How does a small protein hold a surface that is greasy in one place and negatively charged in the next? Oily side chains want to be buried against other oily side chains, while acidic ones want a positive partner or water. The surface here belongs to the small ribosomal subunit protein uS9c of the diatom Thalassiosira pseudonana. It offers both kinds of chemistry side by side, on helices, loops and the edges of strands. The would-be binder is a nanobody, a single antibody domain that makes contact mostly through three loops, CDR1, CDR2 and CDR3.

Everything said here about structure and binding is computed, not measured. Residues are numbered sequentially along each chain.

The target sequence: MNTVFQKDKIGIGKRKRAVARVFLVPGTGTITINKVSGEKYLQYNTNYLNAIKAPLEKLNLTNQFDIVAIVRGGGLTGQTDSIKLGVARLLCKMEHENRLVLKPFGFLSRDARIKERKKYGLRKARKASQYSKR
The starting nanobody: QVQLQESGGGLVQPGGSLRLSCAASGSTFGINRMGWYRQAPGKQRELVAAIYGTGATIYADSVKGRFTISRDNAKNTVYLQMNSLKPEDTAVYYCTARAIAADTRYWGQGTQVTVSS

Backbone model:
């Protein structure tokens, strides 16, 4: 049986200059990045490897999917973050209710300031609700 | 295959409490989330609460603060404690189990909860 990569089974993550296209395939928890093992690609950095798996672990899906990512641009930290975001977005496409867990914990944010604010419970219109100071 | 057995429904007065139970049996590995949906007559089935194997929980806004979902991992059983019940909570409550990697969802037979004077 071929594994089918359908369009609605692709998660896109962007972080600064890094862009990742992420596929989740039922499997045993392997990670493949740009056609090489994720361990080698990320230089056996356990922090990066754990970050990529964190959205799956939050939803009790540890070792139930293989992660396949094609990533371009940026450095390893940006690429790791882009893959993590792509995993989280794809999990929400597969089951919308996953968003109710992933969003409050910051897995769906490209901006670390948004994650930090959610972590501290800041109001919706904090002093200024303008994060628009971009 | 997974079988879900619900229990604990019944008739209760407004302000009362009920505790629903749902035990999962069969091929339960791969279930990443269990929970409850409900369906009132003439309405669509809606989420009530769910709990992931990690302990993370979600609740519908209409039940937050009144309902509590919990689980006993050793028994593959989830519980829904329903406090401060209102007539609007009257519905058939369905246990559900989700196995996202297998793209499968299982449903129980449903248990009736009626909140009436």
């Amino acid at each position: 049986m071929n594994t089918v990569f359908q369009k609605d089974k692709i998660g896109i993550g962007k972080r600064k200059r890094a862009v990742a296209r992420v596929f989740l395939v039922p499997g045993t928890g392997t990670i493949t990045i740009n056609k090489v093992s994720g361990e080698k690609y990320l230089q056996y950095n356990t922090n990066y490897l754990n970050a990529i798996k964190a959205p799956l672990e939050k939803l009790n899906l540890t070792n139930q999917f293989d992660i396949v990512a094609i990533v371009r641009g940026g450095g390893l930290t940006g690429q790791t973050d882009s893959i993590k975001l792509g995993v989280a977005r794809l999990l929400c496409k597969m089951e919308h209710e996953n968003r109710l867990v992933l969003k409050p914990f910051g897995f769906l944010s490209r901006d670390a300031r948004i994650k930090e604010r959610k972590k501290y419970g800041l109001r919706k219109a904090r002093k200024a609700s303008q994060y628009s100071k971009r | 295959q997974v079988q879900l057995q619900e229990s604990g429904g019944g008739l209760v007065q407004p302000g009362g409490s009920l505790r629903l139970s749902c035990a999962a049996s069969g091929s339960t590995f791969g279930i990443n989330r269990m929970g409850w949906y409900r369906q009132a007559p003439g309405k669509q089935r809606e989420l009530v609460a769910a709990i992931y194997g990690t302990g993370a929980t979600i609740y519908a806004d209409s039940v937050k603060g009144r309902f509590t979902i919990s689980r006993d991992n050793a028994k593959n059983t989830v519980y829904l404690q329903m406090n401060s019940l209102k007539p609007e909570d009257t519905a058939v409550y369905y246990c559900t189990a989700r196995a996202i990697a297998a793209d499968t969802r299982y449903w129980g037979q449903g248990t009736q909860v009626t909140v009436s004077s």

Begin with charge. In CDR1, the binder's Arg33 forms salt bridges with the target's Glu95 and Glu97 and also lies against Glu95. What happens if R33K keeps the positive charge but changes the group that carries it? The candidate is a better predicted binder, and it becomes the parent. Lys33 keeps both salt bridges but no longer lies along Glu95. The contacts alone don't explain the gain; perhaps the slimmer lysine meets the two acids with less crowding.

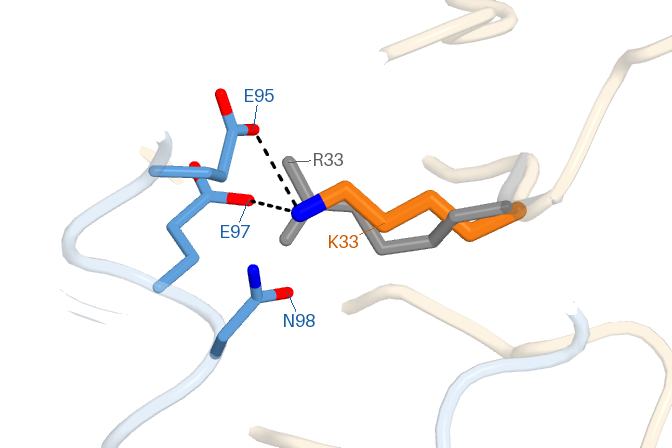
R33K, with the old side chain in gray, the new one in orange, and the target's Glu95, Glu97 and Asn98 in blue. Dashes in these pictures mark polar contacts in a single prediction; a bond that most other predictions lack is treated as absent in the text.

Now move to CDR2, where the binder's Thr54 hydrogen-bonds to the backbone of the target's Lys58 and touches Asn60. Glu57 is close by. Does T54R, which brings a positive charge within reach of that acid, help? It is a far poorer predicted binder, and the parent stays. Arg54 does form a salt bridge with Glu57, and it touches Glu57 and Asn60, but the bond to the backbone of Lys58 is gone. One possible reason is that a second positive charge sits badly near the target's own Lys58.

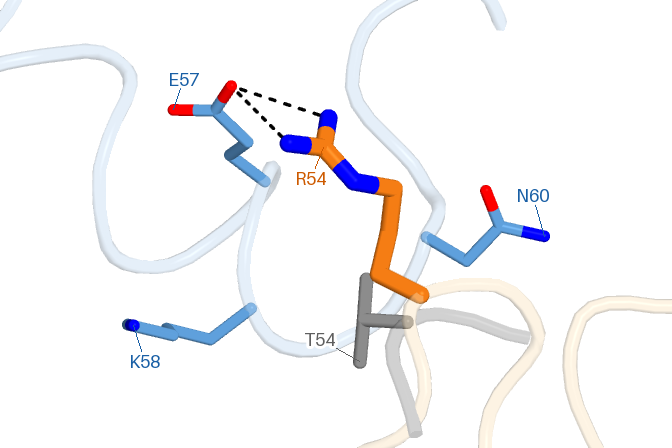
T54R beside the target's Glu57, Lys58 and Asn60.

Back in CDR1, the binder's Asn32 hydrogen-bonds to the backbone of the target's Leu59 and rests on Asn60 and Leu61. With leucines so near, what does N32F do by swapping a polar side chain for an aromatic one? This candidate, too, is a far poorer predicted binder, and the change is dropped. The model can't place the complex reliably, so there are no new contacts to read. What can be said is that phenylalanine has no polar group to replace the lost hydrogen bond.

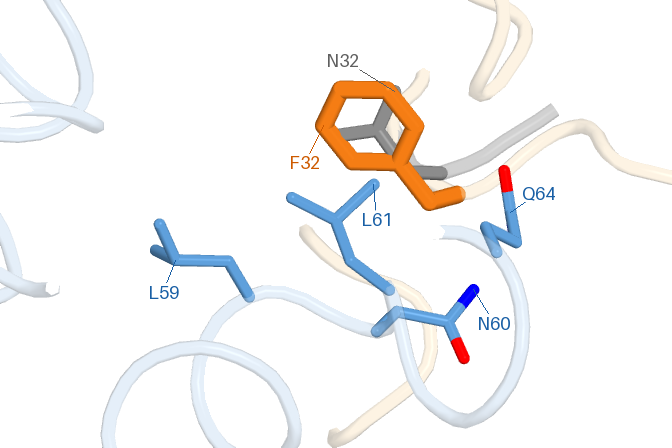
N32F, laid onto the earlier design's pose, with the target's Leu59, Asn60, Leu61 and Gln64.

In CDR3, the binder's Arg105 forms a salt bridge with the target's Glu95. If lysine can stand in for arginine at position 33, can R105K do the same here? As a predicted binder the candidate is poorer, so Arg105 stays. Lys105 only grazes Glu95 and Glu97, and the salt bridge is lost. Lysine's charge probably doesn't settle close enough to either acid from this position.

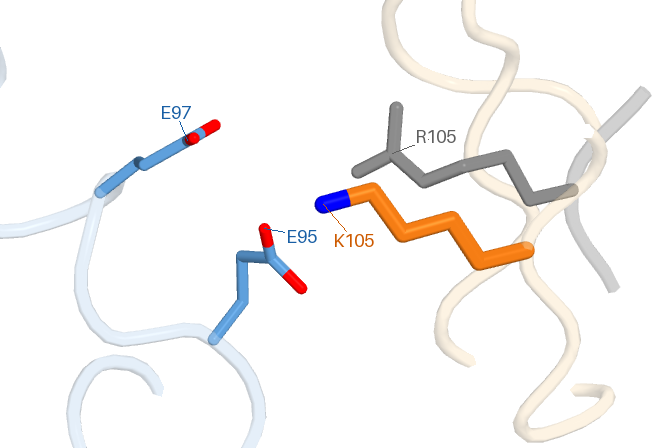
R105K beside the target's Glu95 and Glu97.

Next comes a small side chain. The binder's Ala56, in CDR2, touches only Val101 on a target helix. What does A56I do with its extra bulk? It is a better predicted binder, and the parent now carries Ile56. The new side chain reaches Lys58 and Phe105 as well as Val101, so the likely gain is more oily surface buried.

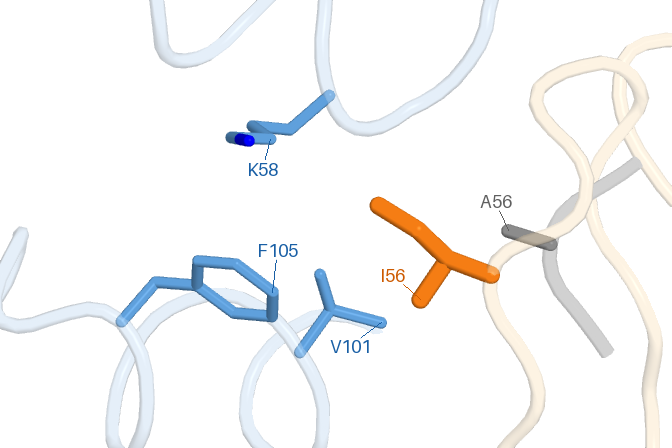
A56I beside the target's Lys58, Val101 and Phe105.

At the tip of CDR3, the binder's Ile100 sits among the target's Leu61, Phe65 and Met94 and also touches Glu95. I100L keeps the same atoms and only moves the branch point. Can so small a change matter? It can: the candidate is a better predicted binder and becomes the parent. Leu100 keeps its three oily neighbors and gives up Glu95, while the binder's Ala101 gains a contact with the target's Gln64. Leucine's shape may simply suit this pocket better.

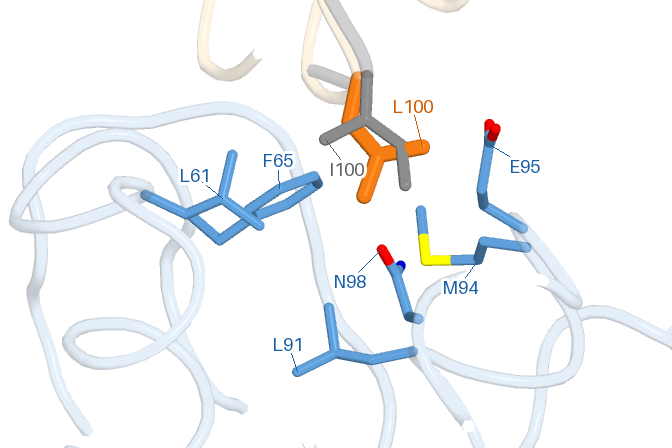
I100L among the target's Leu61, Phe65, Leu91, Met94, Glu95 and Asn98.

The parent now differs from the one in which lysine was tried at position 105, and its Arg105 bridges both Glu95 and Glu97. Does R105K fare the same way in this new setting? This time the candidate is about as good a predicted binder as the parent, which is kept. Lys105 merely grazes Glu97, and both salt bridges are gone. In this background the arginine's bridges seem to add little, perhaps because other positive side chains already serve the same acids.

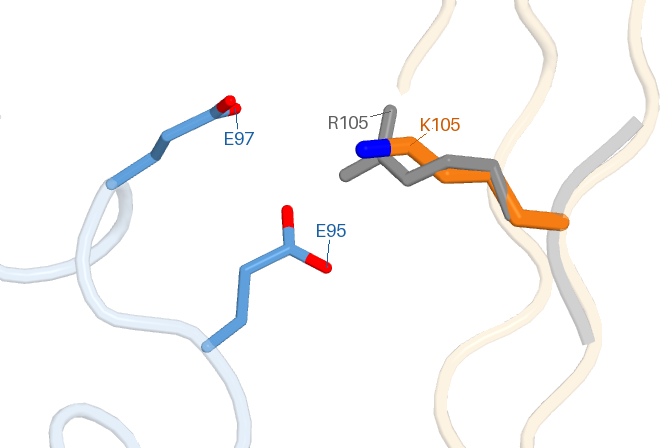
R105K in the updated parent, beside the target's Glu95 and Glu97.

Could a fresh positive charge do more? The binder's Ala50, in CDR2, has no steady contact with the target. A50K puts a lysine there. The result is a poorer predicted binder, and the change is not kept. Lys50 does pair with Glu97, but the binder's Tyr37 loses its hydrogen bond to that same glutamate, and Tyr37 and Leu47 no longer rest against it. The new salt bridge seems to displace existing contacts rather than add to them.

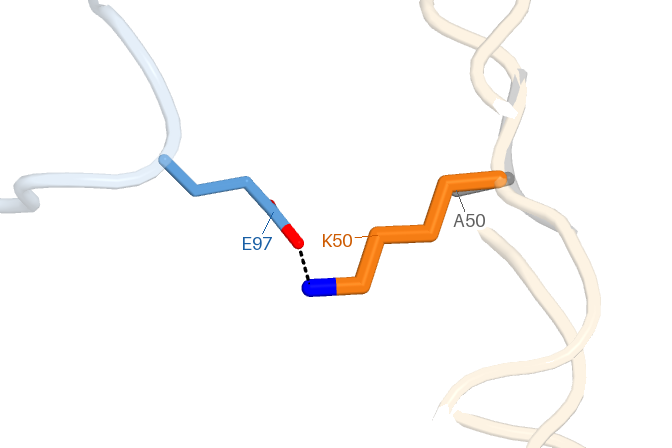
A50K beside the target's Glu97, with the old binder laid onto the new pose.

Is the charge at position 33 needed at all? The parent's Lys33 bridges Glu95 and Glu97, and K33F replaces it with a neutral aromatic ring. The predicted binder is poorer for it, and Lys33 stays. Phe33 lies against Glu95 but can't pair with either acid. Asn32 also loses its bond to the backbone of Leu59, and the binder's Arg98 no longer lies against Glu95. The lost charge is the likeliest cause.

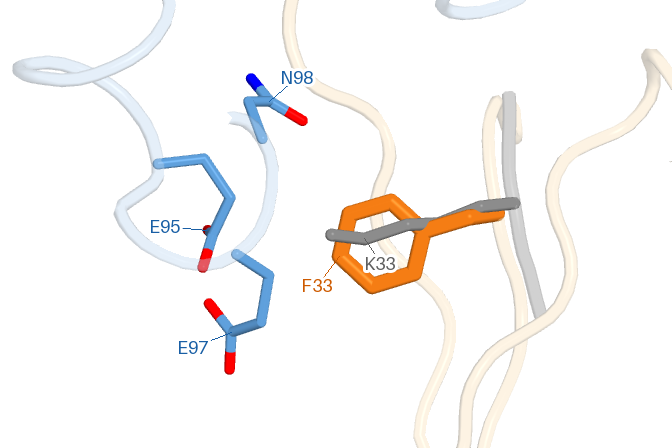
K33F beside the target's Glu95, Glu97 and Asn98.

Asn32 still holds the backbone of Leu59 and touches Asn60 and Leu61. N32Y brings a ring again, this time with a hydroxyl group. Does that polar group make a difference? The candidate and the parent are about equal as predicted binders, and the parent stays. Tyr32 gives up the bond to Leu59 but hydrogen-bonds to the target's Asn98 and rests on Leu59, Leu61 and Asn98. Lys33 also gains a bond to Asn98, while Arg98 loses its contact with Glu95. The new polar contacts plausibly make up for the old ones.

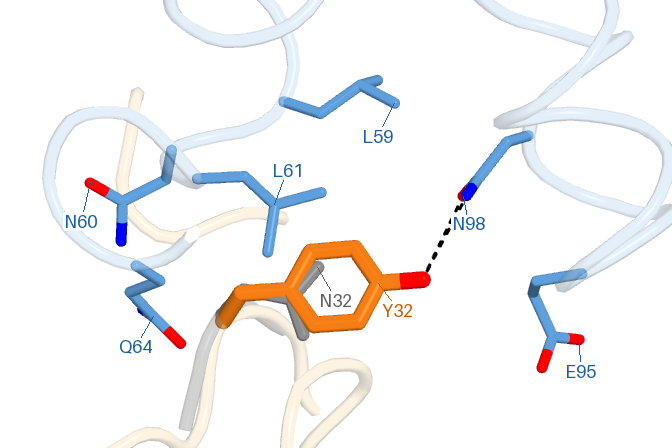
N32Y among the target's Leu59, Asn60, Leu61, Gln64, Glu95 and Asn98.

At the edge of CDR2, the binder's Ile58 rests on the target's Leu100. Would I58W, with a much larger oily surface, cover that leucine better? It makes a poorer predicted binder, and Ile58 remains. Trp58 still touches only Leu100, while Tyr37 loses its packing against Glu97 and Tyr52 its hydrogen bond to Asn98. The added bulk may be disturbing its neighbors.

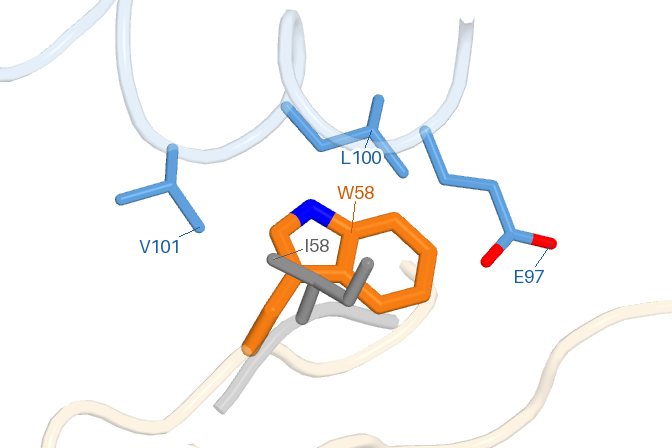
I58W beside the target's Glu97, Leu100 and Val101.

Thr54, with its bond to the backbone of Lys58 and its contact with Asn60, can also be tested without adding charge. What does T54Y do? Predicted binding is about the same, and the parent is kept. Tyr54 makes no steady contact with the target, so the threonine's contacts appear to count for little. Nor does size alone seem to be ruled out here, which leaves arginine's charge as a plausible culprit in the earlier loss.

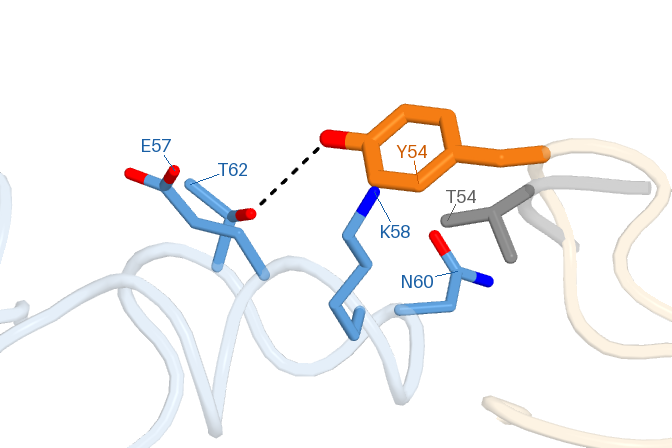
T54Y beside the target's Glu57, Lys58, Asn60 and Thr62.

What if position 105 carries no charge at all? R105M trades the salt bridges to Glu95 and Glu97 for a flexible, oily side chain. The candidate is neither clearly better nor clearly poorer as a predicted binder, and Arg105 stays. Met105 just brushes Glu95, and Tyr37 loses its packing against Glu97. As with lysine in this background, the bridges look dispensable.

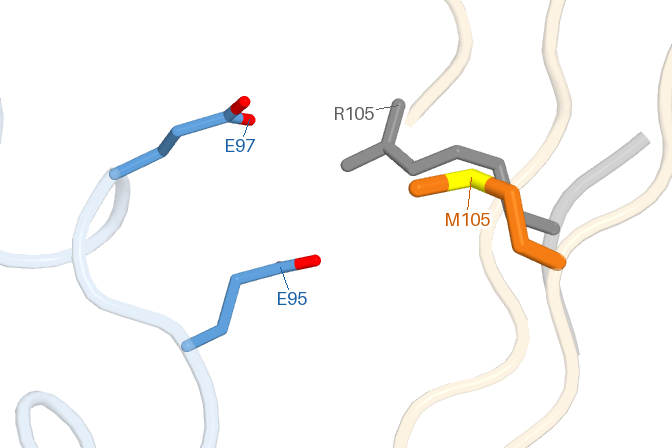
R105M beside the target's Glu95 and Glu97.

The binder's Tyr52, in the middle of CDR2, lies against the target's Leu59 and Val101 and hydrogen-bonds to Asn98. Which matters more, the ring or the polar group? Y52Q removes the ring but keeps a polar side chain. It is a far poorer predicted binder, and the change is rejected. Gln52 touches only Val101. Asn32 loses its bond to Leu59 and its contact with Asn60, and Ile56 loses Lys58, though Ile58 gains Val101 and Arg98 gains a bond to the backbone of Met94. Losing the broad ring probably loosens this whole area.

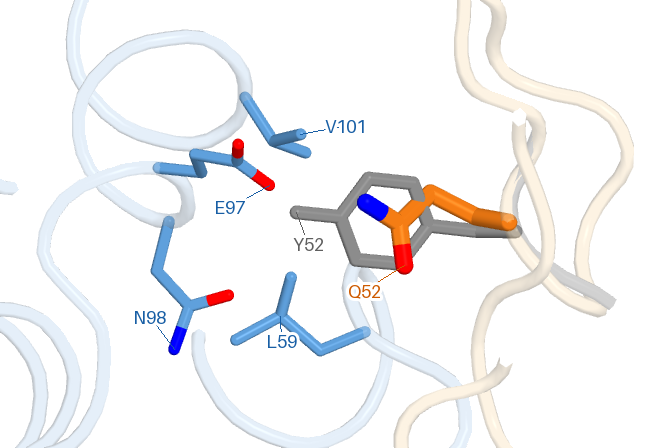
Y52Q beside the target's Leu59, Glu97, Asn98 and Val101.

Beside it, the binder's Gly53 only skims the target's Asn60. Does G53K, which gives the loop a long charged side chain, make use of that space? The candidate is a poorer predicted binder, and Gly53 stays. Lys53 settles on Asn60 and Thr54 now touches Lys58, but Asn32 loses Asn60. Again, a positive charge near the target's Lys58 may be unwelcome.

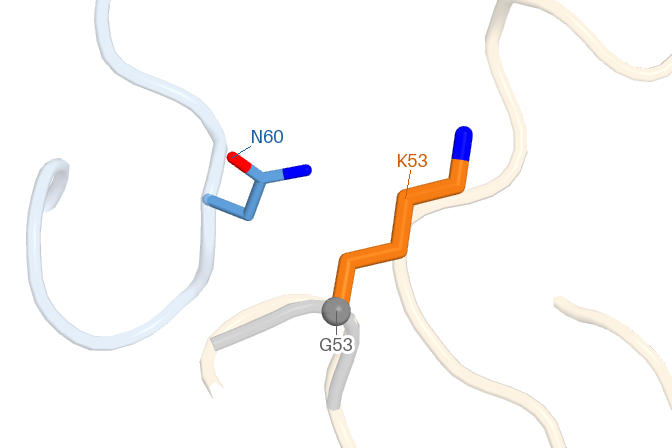
G53K beside the target's Asn60.

Now the other half of the Tyr52 question: Y52F keeps the ring and removes the hydroxyl group, and with it the bond to Asn98. Is the ring enough? It seems so, since the candidate is about equal to the parent as a predicted binder. The parent is retained. Phe52 still lies against Leu59 and Val101, which suggests that the ring matters more than the hydrogen bond.

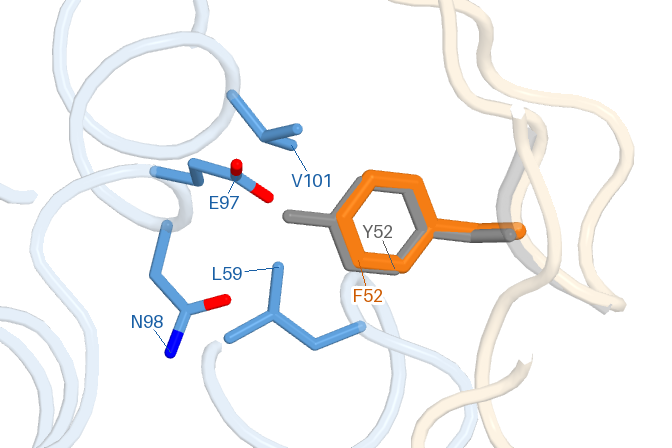
Y52F beside the target's Leu59, Glu97, Asn98 and Val101.

How much of Ile56 is needed, with its contacts to Lys58, Val101 and Phe105? I56V trims it slightly. Predicted binding holds about level, and Ile56 stays. Val56 touches only Val101, so the reach to Lys58 and Phe105 doesn't seem essential.

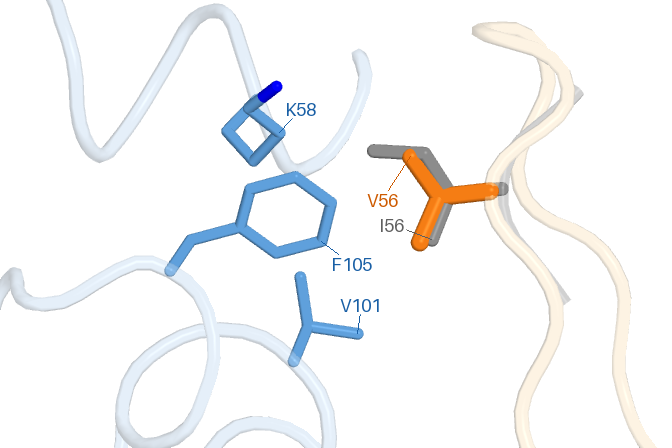
I56V beside the target's Lys58, Val101 and Phe105.

And if tryptophan is too large for position 58, is a smaller ring acceptable? I58F puts phenylalanine where Ile58 rests on Leu100. This is a poorer predicted binder, and the parent keeps its isoleucine. Phe58 touches Leu100 just as before, so the contacts don't explain the loss; a flat ring may simply fit this spot less well than a compact, branched side chain.

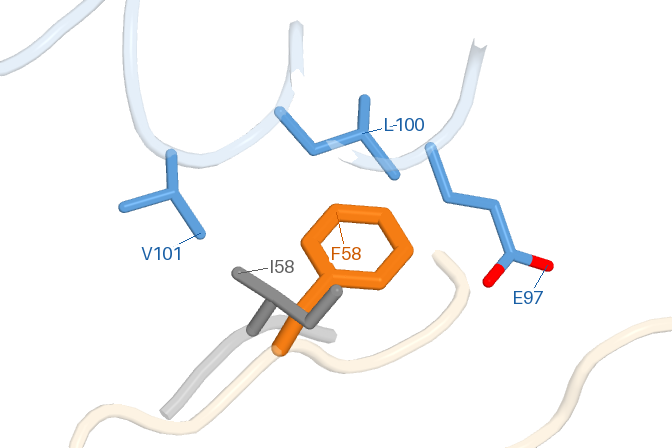
I58F beside the target's Glu97, Leu100 and Val101.

So which design stands at the end? It is the parent carrying R33K + A56I + I100L, a far better predicted binder than the starting nanobody. Each change brought a gain when it was added, though none of them was tried alone in every background.

The final design: QVQLQESGGGLVQPGGSLRLSCAASGSTFGINKMGWYRQAPGKQRELVAAIYGTGITIYADSVKGRFTISRDNAKNTVYLQMNSLKPEDTAVYYCTARALAADTRYWGQGTQVTVSS

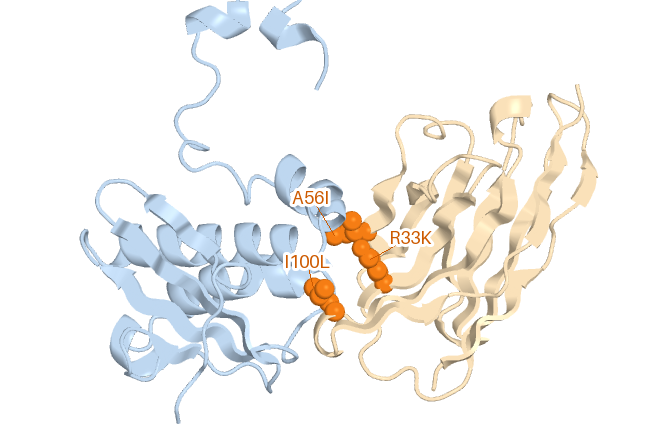
The whole final complex, with the target in pale blue, the binder in pale orange, and the side chains that differ from the start as orange spheres.

What, then, does this target want from a binder? The predictions favor a positive side chain at position 33 to face Glu95 and Glu97, with lysine ahead of arginine and an aromatic ring a poor substitute. They favor an aromatic ring at position 52 against Leu59 and Val101, with or without its hydroxyl group. At position 56 they favor a branched oily side chain over alanine, and isoleucine and valine do about equally well. Leucine is preferred to isoleucine at position 100, among Leu61, Phe65 and Met94, and isoleucine to larger rings at position 58.

Position 32 appears to need a polar group: asparagine and tyrosine serve, phenylalanine does not. Position 105 is less certain, because lysine hurts in an early parent but not in a later one, where methionine is tolerated too. Arginine remains a reasonable choice there.

What should be avoided? Chiefly, extra positive charge in CDR2. Arginine at position 54 and lysines at positions 50 and 53 all look harmful, even when they find an acid to pair with. A new salt bridge is worth little if it costs the contacts around it.